# Designing a minibinder against a YbjN domain-containing protein

The binder covered a surface of an Actinomycetes bacterium YbjN domain-containing protein that ran from a β-sheet, studded with aromatic and charged side chains, across neighbouring loops to a largely hydrophobic helical patch. Structures and reported effects on binding all came from computation, not experiment.

Target sequence: MSDIYDDSARARVERQIDEWLAVMCQHDETIVAIDRGEVDEYRWYLRMRGVEKEFTTIWITLGQRTLRYETYVMPAPEENAVQLYESLLRRNEKLVGAHFSIGIEDAIFLRGELPLSALNEPELDRVVGTLYQTVEQVFQGLLRIGFASRFAE

Starting binder, 90 residues: GRVLQEVEKDGLQATFYVESKKKIVLRVKHPKLTKEELKKIFKKEKAKVKVEKENGKLKVTFEYPEPLSIAGIDIYINPFLIFIQIFLSN

Folding the sequences together gives this model.
């Protein structure tokens, strides 16, 4: 898929994504639900159960040239912001197709884009897995940096 | 209304229920969680927050002055889940 030029092309890609996510949900117990956005948003919310982070939702948005994907990682840090942001910047250097960023409410998000020309079922599965696994790997460590005073001892 | 998130792990039982675009209900139970601790966790919430005891669980009601988008609900629920998780890790 290159670009979306009309409503029928977007509807076809939307149906493809619906089908691929449904299959993924059937085979991956960590995906507990898929919610849709408002009409004409072309958005999916993958509700996932985690080990290190109990609830992770991946937002997927179909644009005209890209598929955008993102997940809320943690609230704005209450302390040690310099240390936290340095950790995030160093991790960004090692990520492929995703990056940490500061978003709404100064919260930390993990985000990426995939060109529609590269979109297929294995790639959708890969980007979902990248976001989920990256959050599972970093979440507890980042919390202990940015919210250190909330942890006992 | 619909169930948004549901978890049962390590003694924690938690259900986030979307009652309307302006009203979210959290039902939570854990031996370490009291009404007083939940009020501290939600101290800075922009919604009207009411905490009640209900059938051996704690019921937290969030009422927002304006309807939330689905993304907005995620943004506001995440801090509460995370802060409860931190509290329980202590």
């Amino acid at each position: 898929m290159s670009d979306i030029y009309d409503d029928s092309a977007r509807a076809r890609v939307e149906r493809q994504i619906d089908e691929w996510l449904a299959v993924m949900c059937q085979h991956d117990e960590t995906i507990v639900a898929i919610d849709r956005g408002e009409v004409d948003e072309y958005r999916w919310y993958l509700r996932m159960r985690g080990v290190e982070k109990e609830f992770t939702t991946i937002w997927i948005t179909l644009g005209q040239r890209t598929l955008r994907y993102e997940t809320y990682v943690m609230p704005a840090p209450e302390e040690n912001a310099v240390q936290l942001y340095e950790s995030l910047l160093r991790r960004n250097e090692k990520l492929v197709g995703a990056h940490f960023s500061i978003g709404i409410e100064d919260a930390i998000f993990l985000r990426g884009e995939l060109p529609l020309s590269a979109l297929n079922e294995p790639e959708l599965d890969r980007v979902v897995g990248t976001l989920y696994q990256t959050v599972e790997q970093v979440f507890q460590g980042l919390l202990r940096i940015g919210f250190a005073s909330r942890f006992a001892e | 209304g619909r169930v948004l998130q549901e978890v049962e792990k390590d003694g924690l039982q938690a259900t986030f229920y979307v009652e309307s675009k302006k009203k979210i209900v959290l039902r939570v139970k854990h031996p370490k969680l009291t009404k007083e601790e939940l009020k501290k966790i939600f101290k800075k919430e922009k919604a009207k927050v009411k905490v009640e005891k209900e059938n051996g669980k704690l019921k937290v009601t969030f009422e927002y002055p304006e309807p939330l988008s689905i993304a907005g609900i995620d943004i506001y629920i995440n801090p509460f889940l995370i802060f409860i998780q931190i509290f329980l890790s202590n």

The binder's second helix supplied most of the contacts, with its first strand lying alongside target F55. Each step was made from the best design so far and compared with it.

## The second helix against the target sheet

In step 1, binder N78->E improved the modelled interface and was carried forward. Asparagine had touched target Y72, whereas the longer glutamate also reached W59, so added reach may have helped. Contacts shifted elsewhere too: the backbone of binder I41 gained a hydrogen bond to target R150, while binder R2 lost its salt bridge to target D35.

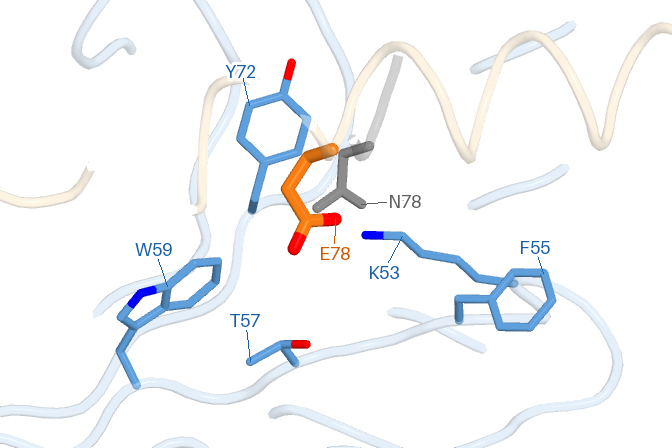
N78->E near target K53, F55, W59 and Y72, with the old side chain gray, the new one orange and target residues blue. Only one of the repeated predictions is pictured each time, with dashes for its possible hydrogen bonds; only those that persist from model to model count as bonds in the text.

Step 2 combined K29->R, in the third strand, with A71->E, in the second helix, and left the modelled interface essentially unchanged. Neither position held a steady target contact before or after, and neither replacement was kept.

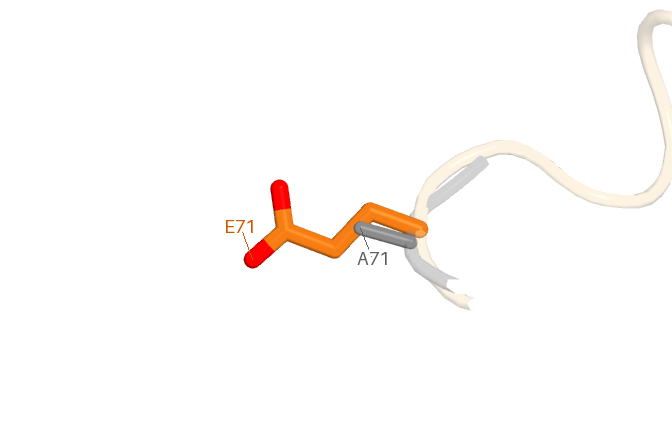
A71->E, with no target residue close enough to be drawn.

With I75->M and E78->Q together in step 3, the modelled interface deteriorated. Isoleucine had nestled among target W59, Y72, I104 and F109; methionine kept Y72 and I104 and touched E105, but left the other rings. Glutamine formed hydrogen bonds to target K53 and the F55 backbone, yet also lost W59. Reduced aromatic contact was a plausible cause, and the pair was discarded.

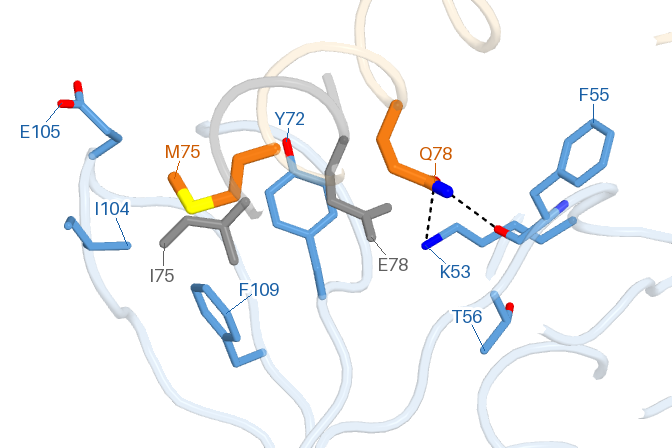
I75->M and E78->Q near target K53, F55, Y72, I104, E105 and F109.

Step 4 made E78->Q alone, with no appreciable effect on the modelled interface. Glutamine again traded target W59 for hydrogen bonds to K53 and the F55 backbone. The preceding loss therefore seemed to involve methionine, alone or in that combination. Glutamate stayed.

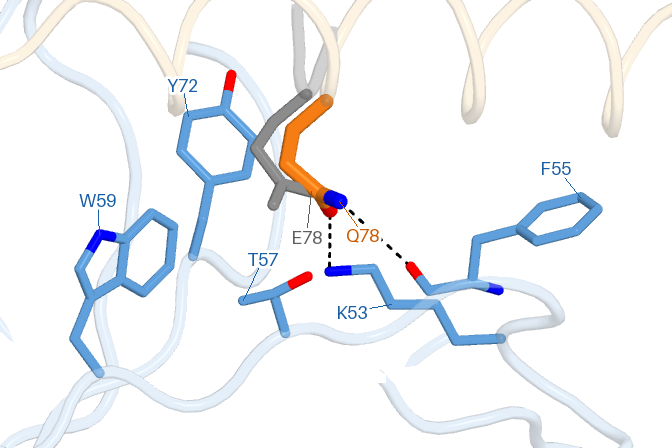
E78->Q near target K53, F55, W59 and Y72.

The modelled interface improved in step 5, which paired A71->E with P79->K, and both were retained. Binder E71 now lay against target W59, where alanine had had no steady contact. Lysine kept proline's contact with target P75 but lost Y72, and binder Y76 gained a hydrogen bond to target E105. Removing a proline may have eased the helix by restoring a backbone hydrogen-bond donor. However, P79->K was never tested alone, so neither replacement could claim the gain.

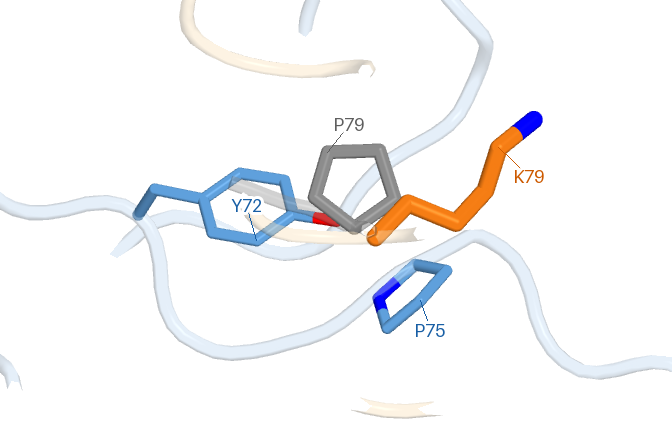
P79->K beside target Y72 and P75.

Step 6 returned to I75->M, now by itself, and the modelled interface improved. In this background isoleucine touched target Y72, I104 and F109, while the longer, more flexible methionine held all of these and added W59. Binder K44 also gained a salt bridge to target E78. The contrast with step 3 suggested that methionine's fit among the rings depended on its neighbours. It joined the best design so far.

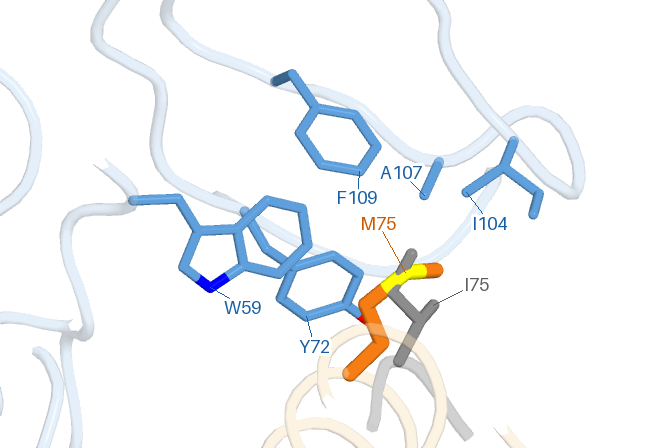
I75->M among target W59, Y72, I104, A107 and F109.

## Loop contacts and the helix flanks

Y76->T, in step 7, caused the modelled interface to deteriorate and was dropped. Tyrosine had rested against target E105 and hydrogen-bonded to it. Threonine also carries a hydroxyl but was apparently too short, as it made no steady contact. Binder V7 and K9 lost their hold on target E54 as well.

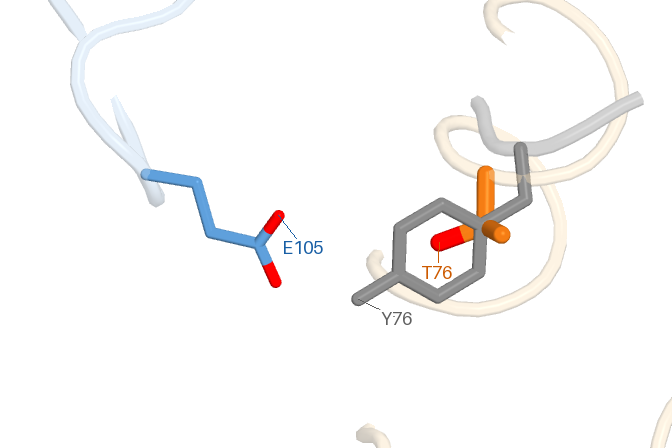
Y76->T beside target E105.

At the binder's C-terminus, N90->Q in step 8 made little difference to the modelled interface and was not kept. Both amides touched target F151 and E153, but only asparagine hydrogen-bonded to the R150 backbone, a bond that thus appeared dispensable.

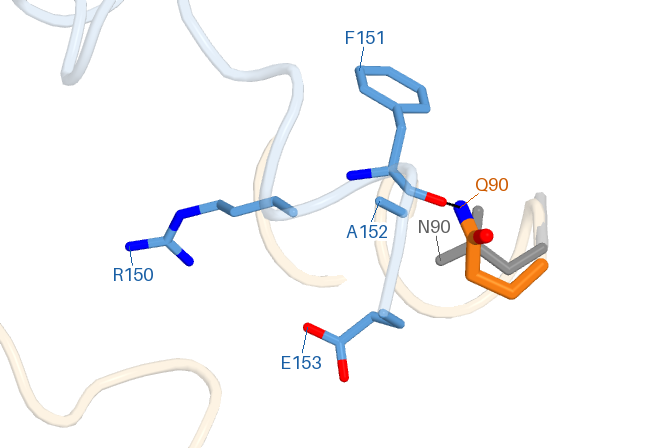
N90->Q near target R150, F151, A152 and E153.

Step 9 revisited E78->Q, and the modelled interface held level. Binder E78 by now formed a salt bridge with target K53 and touched F55 and Y72. Glutamine substituted a hydrogen bond and lost F55, while binder D74 gained a hydrogen bond to target T57, possibly in compensation. Glutamate was retained.

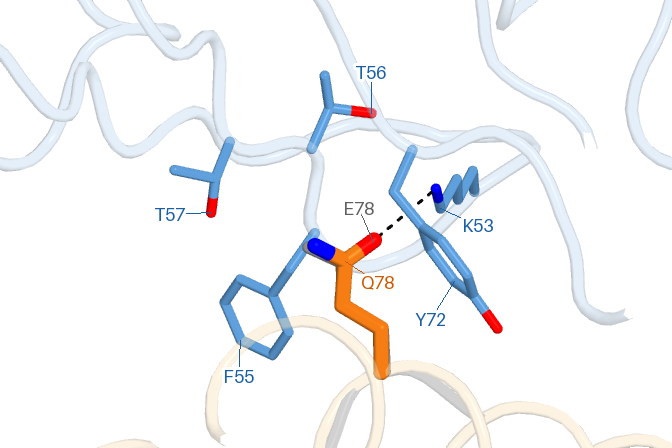
E78->Q near target K53, F55, T57 and Y72.

The modelled interface deteriorated after I77->L in step 10, so isoleucine remained. Neither side chain in this helix position steadily touched the target, leaving no direct explanation. Binder V7 and K9 lost target E54, and binder K44 lost target E78, which hinted at a shift in how the binder sat.

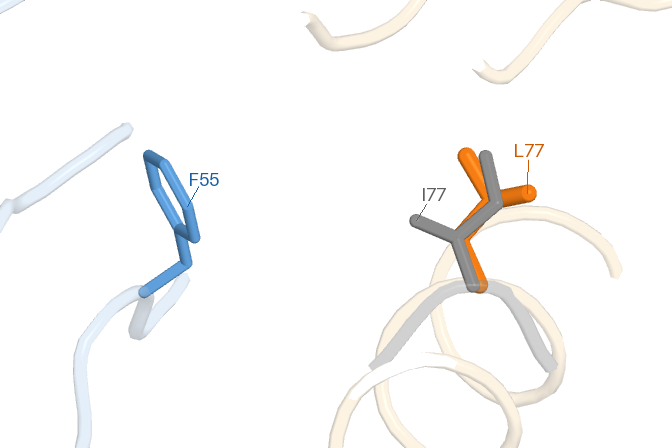
I77->L near target F55.

Step 11 joined E6->R, in the first strand, to E78->Q, without appreciably altering the modelled interface. Binder E6 had only grazed target R49 and F55, and arginine made no steady contact. Glutamine kept target F55 and Y72 and again hydrogen-bonded to K53. Neither replacement was adopted.

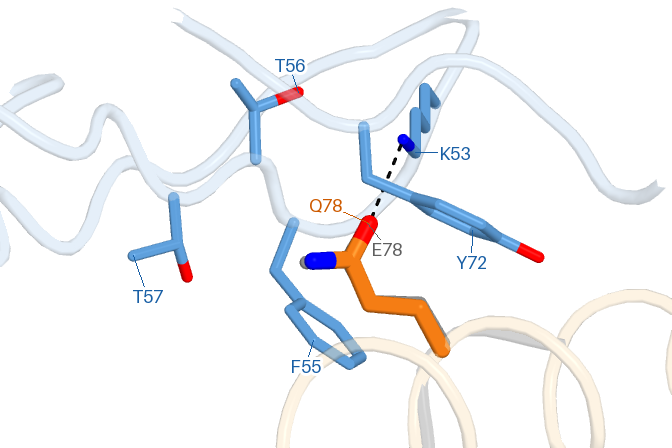
E78->Q beside target K53, F55, T56 and Y72.

## The hydrophobic patch and surrounding edges

When step 12 introduced I82->V and I86->Q, the modelled interface deteriorated, and both were rejected. Valine preserved isoleucine's contacts with target F139 and L143 and added P75. Glutamine at 86 kept F151 but gave up L143 and R150. A polar amide probably suited this oily patch poorly, although the smaller valine could also have contributed.

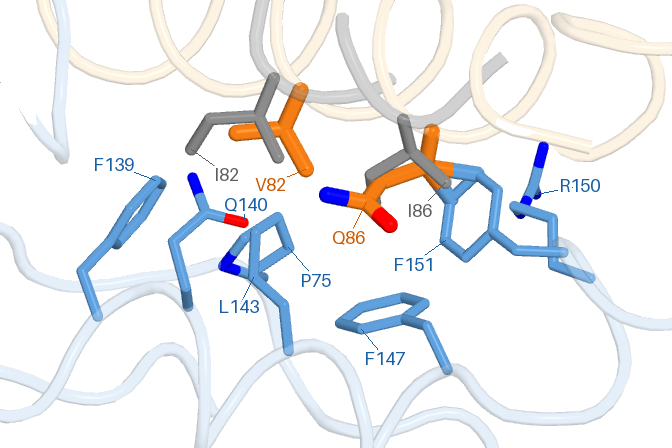
I82->V and I86->Q facing target P75, F139, L143, R150 and F151.

Step 13, L81->R, also saw the modelled interface deteriorate. Leucine had lain against target E54 and F55. Arginine kept only F55 and formed no salt bridge with E54, while binder I70 and E71 lost packing against target Y45. A compact nonpolar side chain seemed the better fit, and leucine stayed.

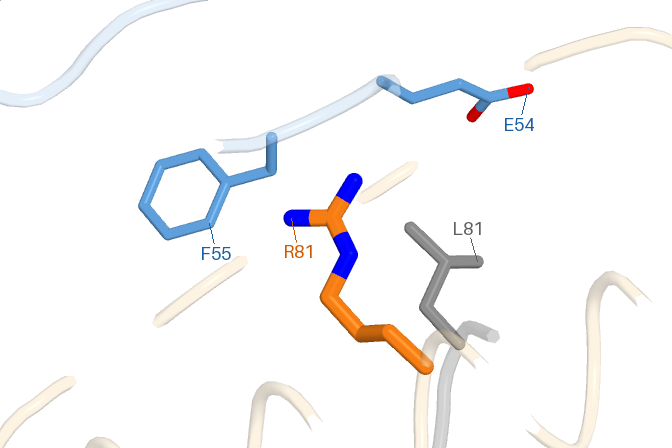
L81->R beside target E54 and F55.

K44->F, in a binder loop, left the modelled interface much as it was in step 14 and was set aside. Lysine's salt bridge to target E78 gave way to a ring that merely brushed target E78 and R150, so that ion pair apparently contributed little.

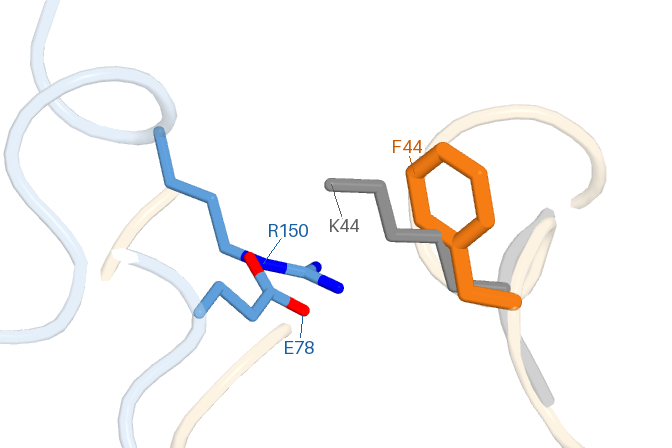
K44->F near target E78 and R150.

Near the end of the second helix, S89->I in step 15 neither improved nor harmed the modelled interface. Serine had skimmed target F151, and isoleucine only skimmed F151 and R144. The extra hydrophobic bulk evidently found little to bury against and was not kept.

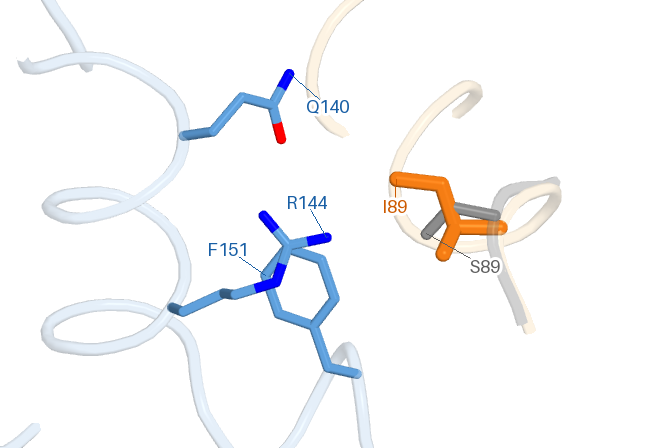
S89->I near target Q140, R144 and F151.

The modelled interface was similarly indifferent to I86->V in step 16. Valine lost target L143 but retained R150 and F151. Losing L143 was thus tolerable, at least with a nonpolar side chain that still met the rest of the patch. Isoleucine remained.

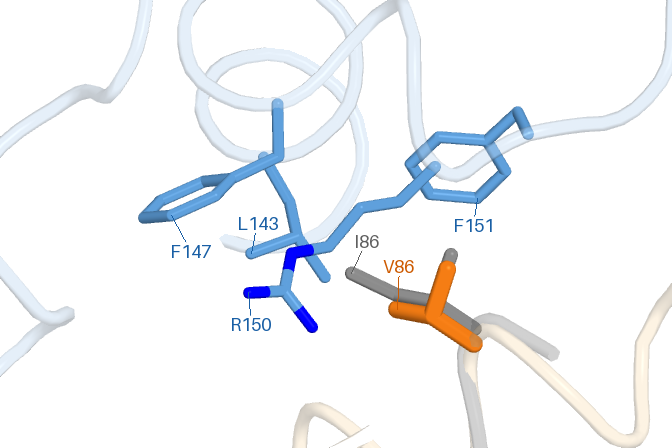
I86->V against target L143, F147, R150 and F151.

Step 17 reversed a charge with binder E78->K, and the modelled interface stayed about the same. Lysine forfeited the salt bridge to target K53 and approached the like-charged R47, but kept F55 and Y72, touched T56 and hydrogen-bonded to T57. With glutamate, glutamine and lysine performing alike, length seemed more important here than charge. Glutamate was kept.

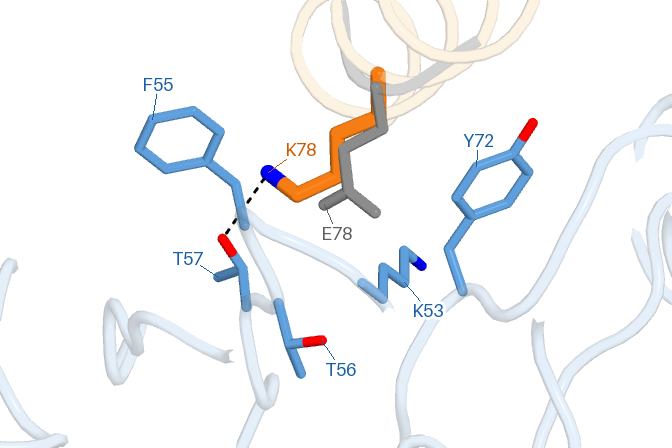
E78->K near target K53, F55, T56, T57 and Y72.

In step 18, Q5->D in the first strand made the modelled interface deteriorate and was discarded. Glutamine had lain against target F55, whereas the shorter, charged aspartate made no steady contact. Binder D74 also lost its hydrogen bond to target W59, so the cost may have extended beyond the strand.

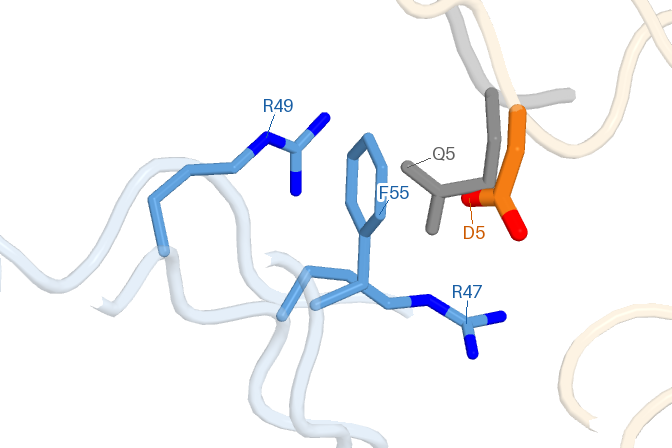
Q5->D near target R47, R49 and F55.

## The resulting interface

The best design overall came from step 6 and carried A71->E, I75->M, N78->E and P79->K. Its modelled interface was greatly improved over the start and was predicted with confidence.

Final binder: GRVLQEVEKDGLQATFYVESKKKIVLRVKHPKLTKEELKKIFKKEKAKVKVEKENGKLKVTFEYPEPLSIEGIDMYIEKFLIFIQIFLSN

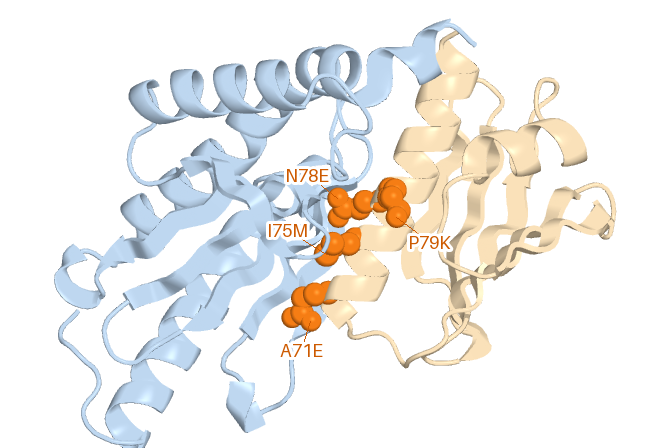
The whole final complex, with the target pale blue, the binder pale orange and side chains that differ from the start as orange spheres.

On the target sheet, the predictions favored a flexible hydrophobic residue at binder position 75, filling the space among target W59, Y72, I104 and F109, although methionine helped only once E71 and K79 were present and E78 was retained. Position 78 appeared to need a long side chain reaching target Y72 and its neighbours, with charge secondary. Binder E71 and D74 formed salt bridges with target R43 and R47, respectively, but their individual contributions were not isolated, nor was that of K79.

On the flanks, the predictions favored tyrosine at binder position 76 to reach target E105, leucine at 81 and glutamine at 5 against target F55, and isoleucine at 77. Nonpolar binder I82, F83 and I86 covered the helical patch of target F139, L143, F147 and F151, with valine tolerated at 86. The changes to avoid were shortening the side chains at 5 or 76, placing arginine at 81 or leucine at 77, and combining valine at 82 with polar glutamine at 86. The replacements tried at peripheral positions 44, 89 and 90 offered no predicted gain.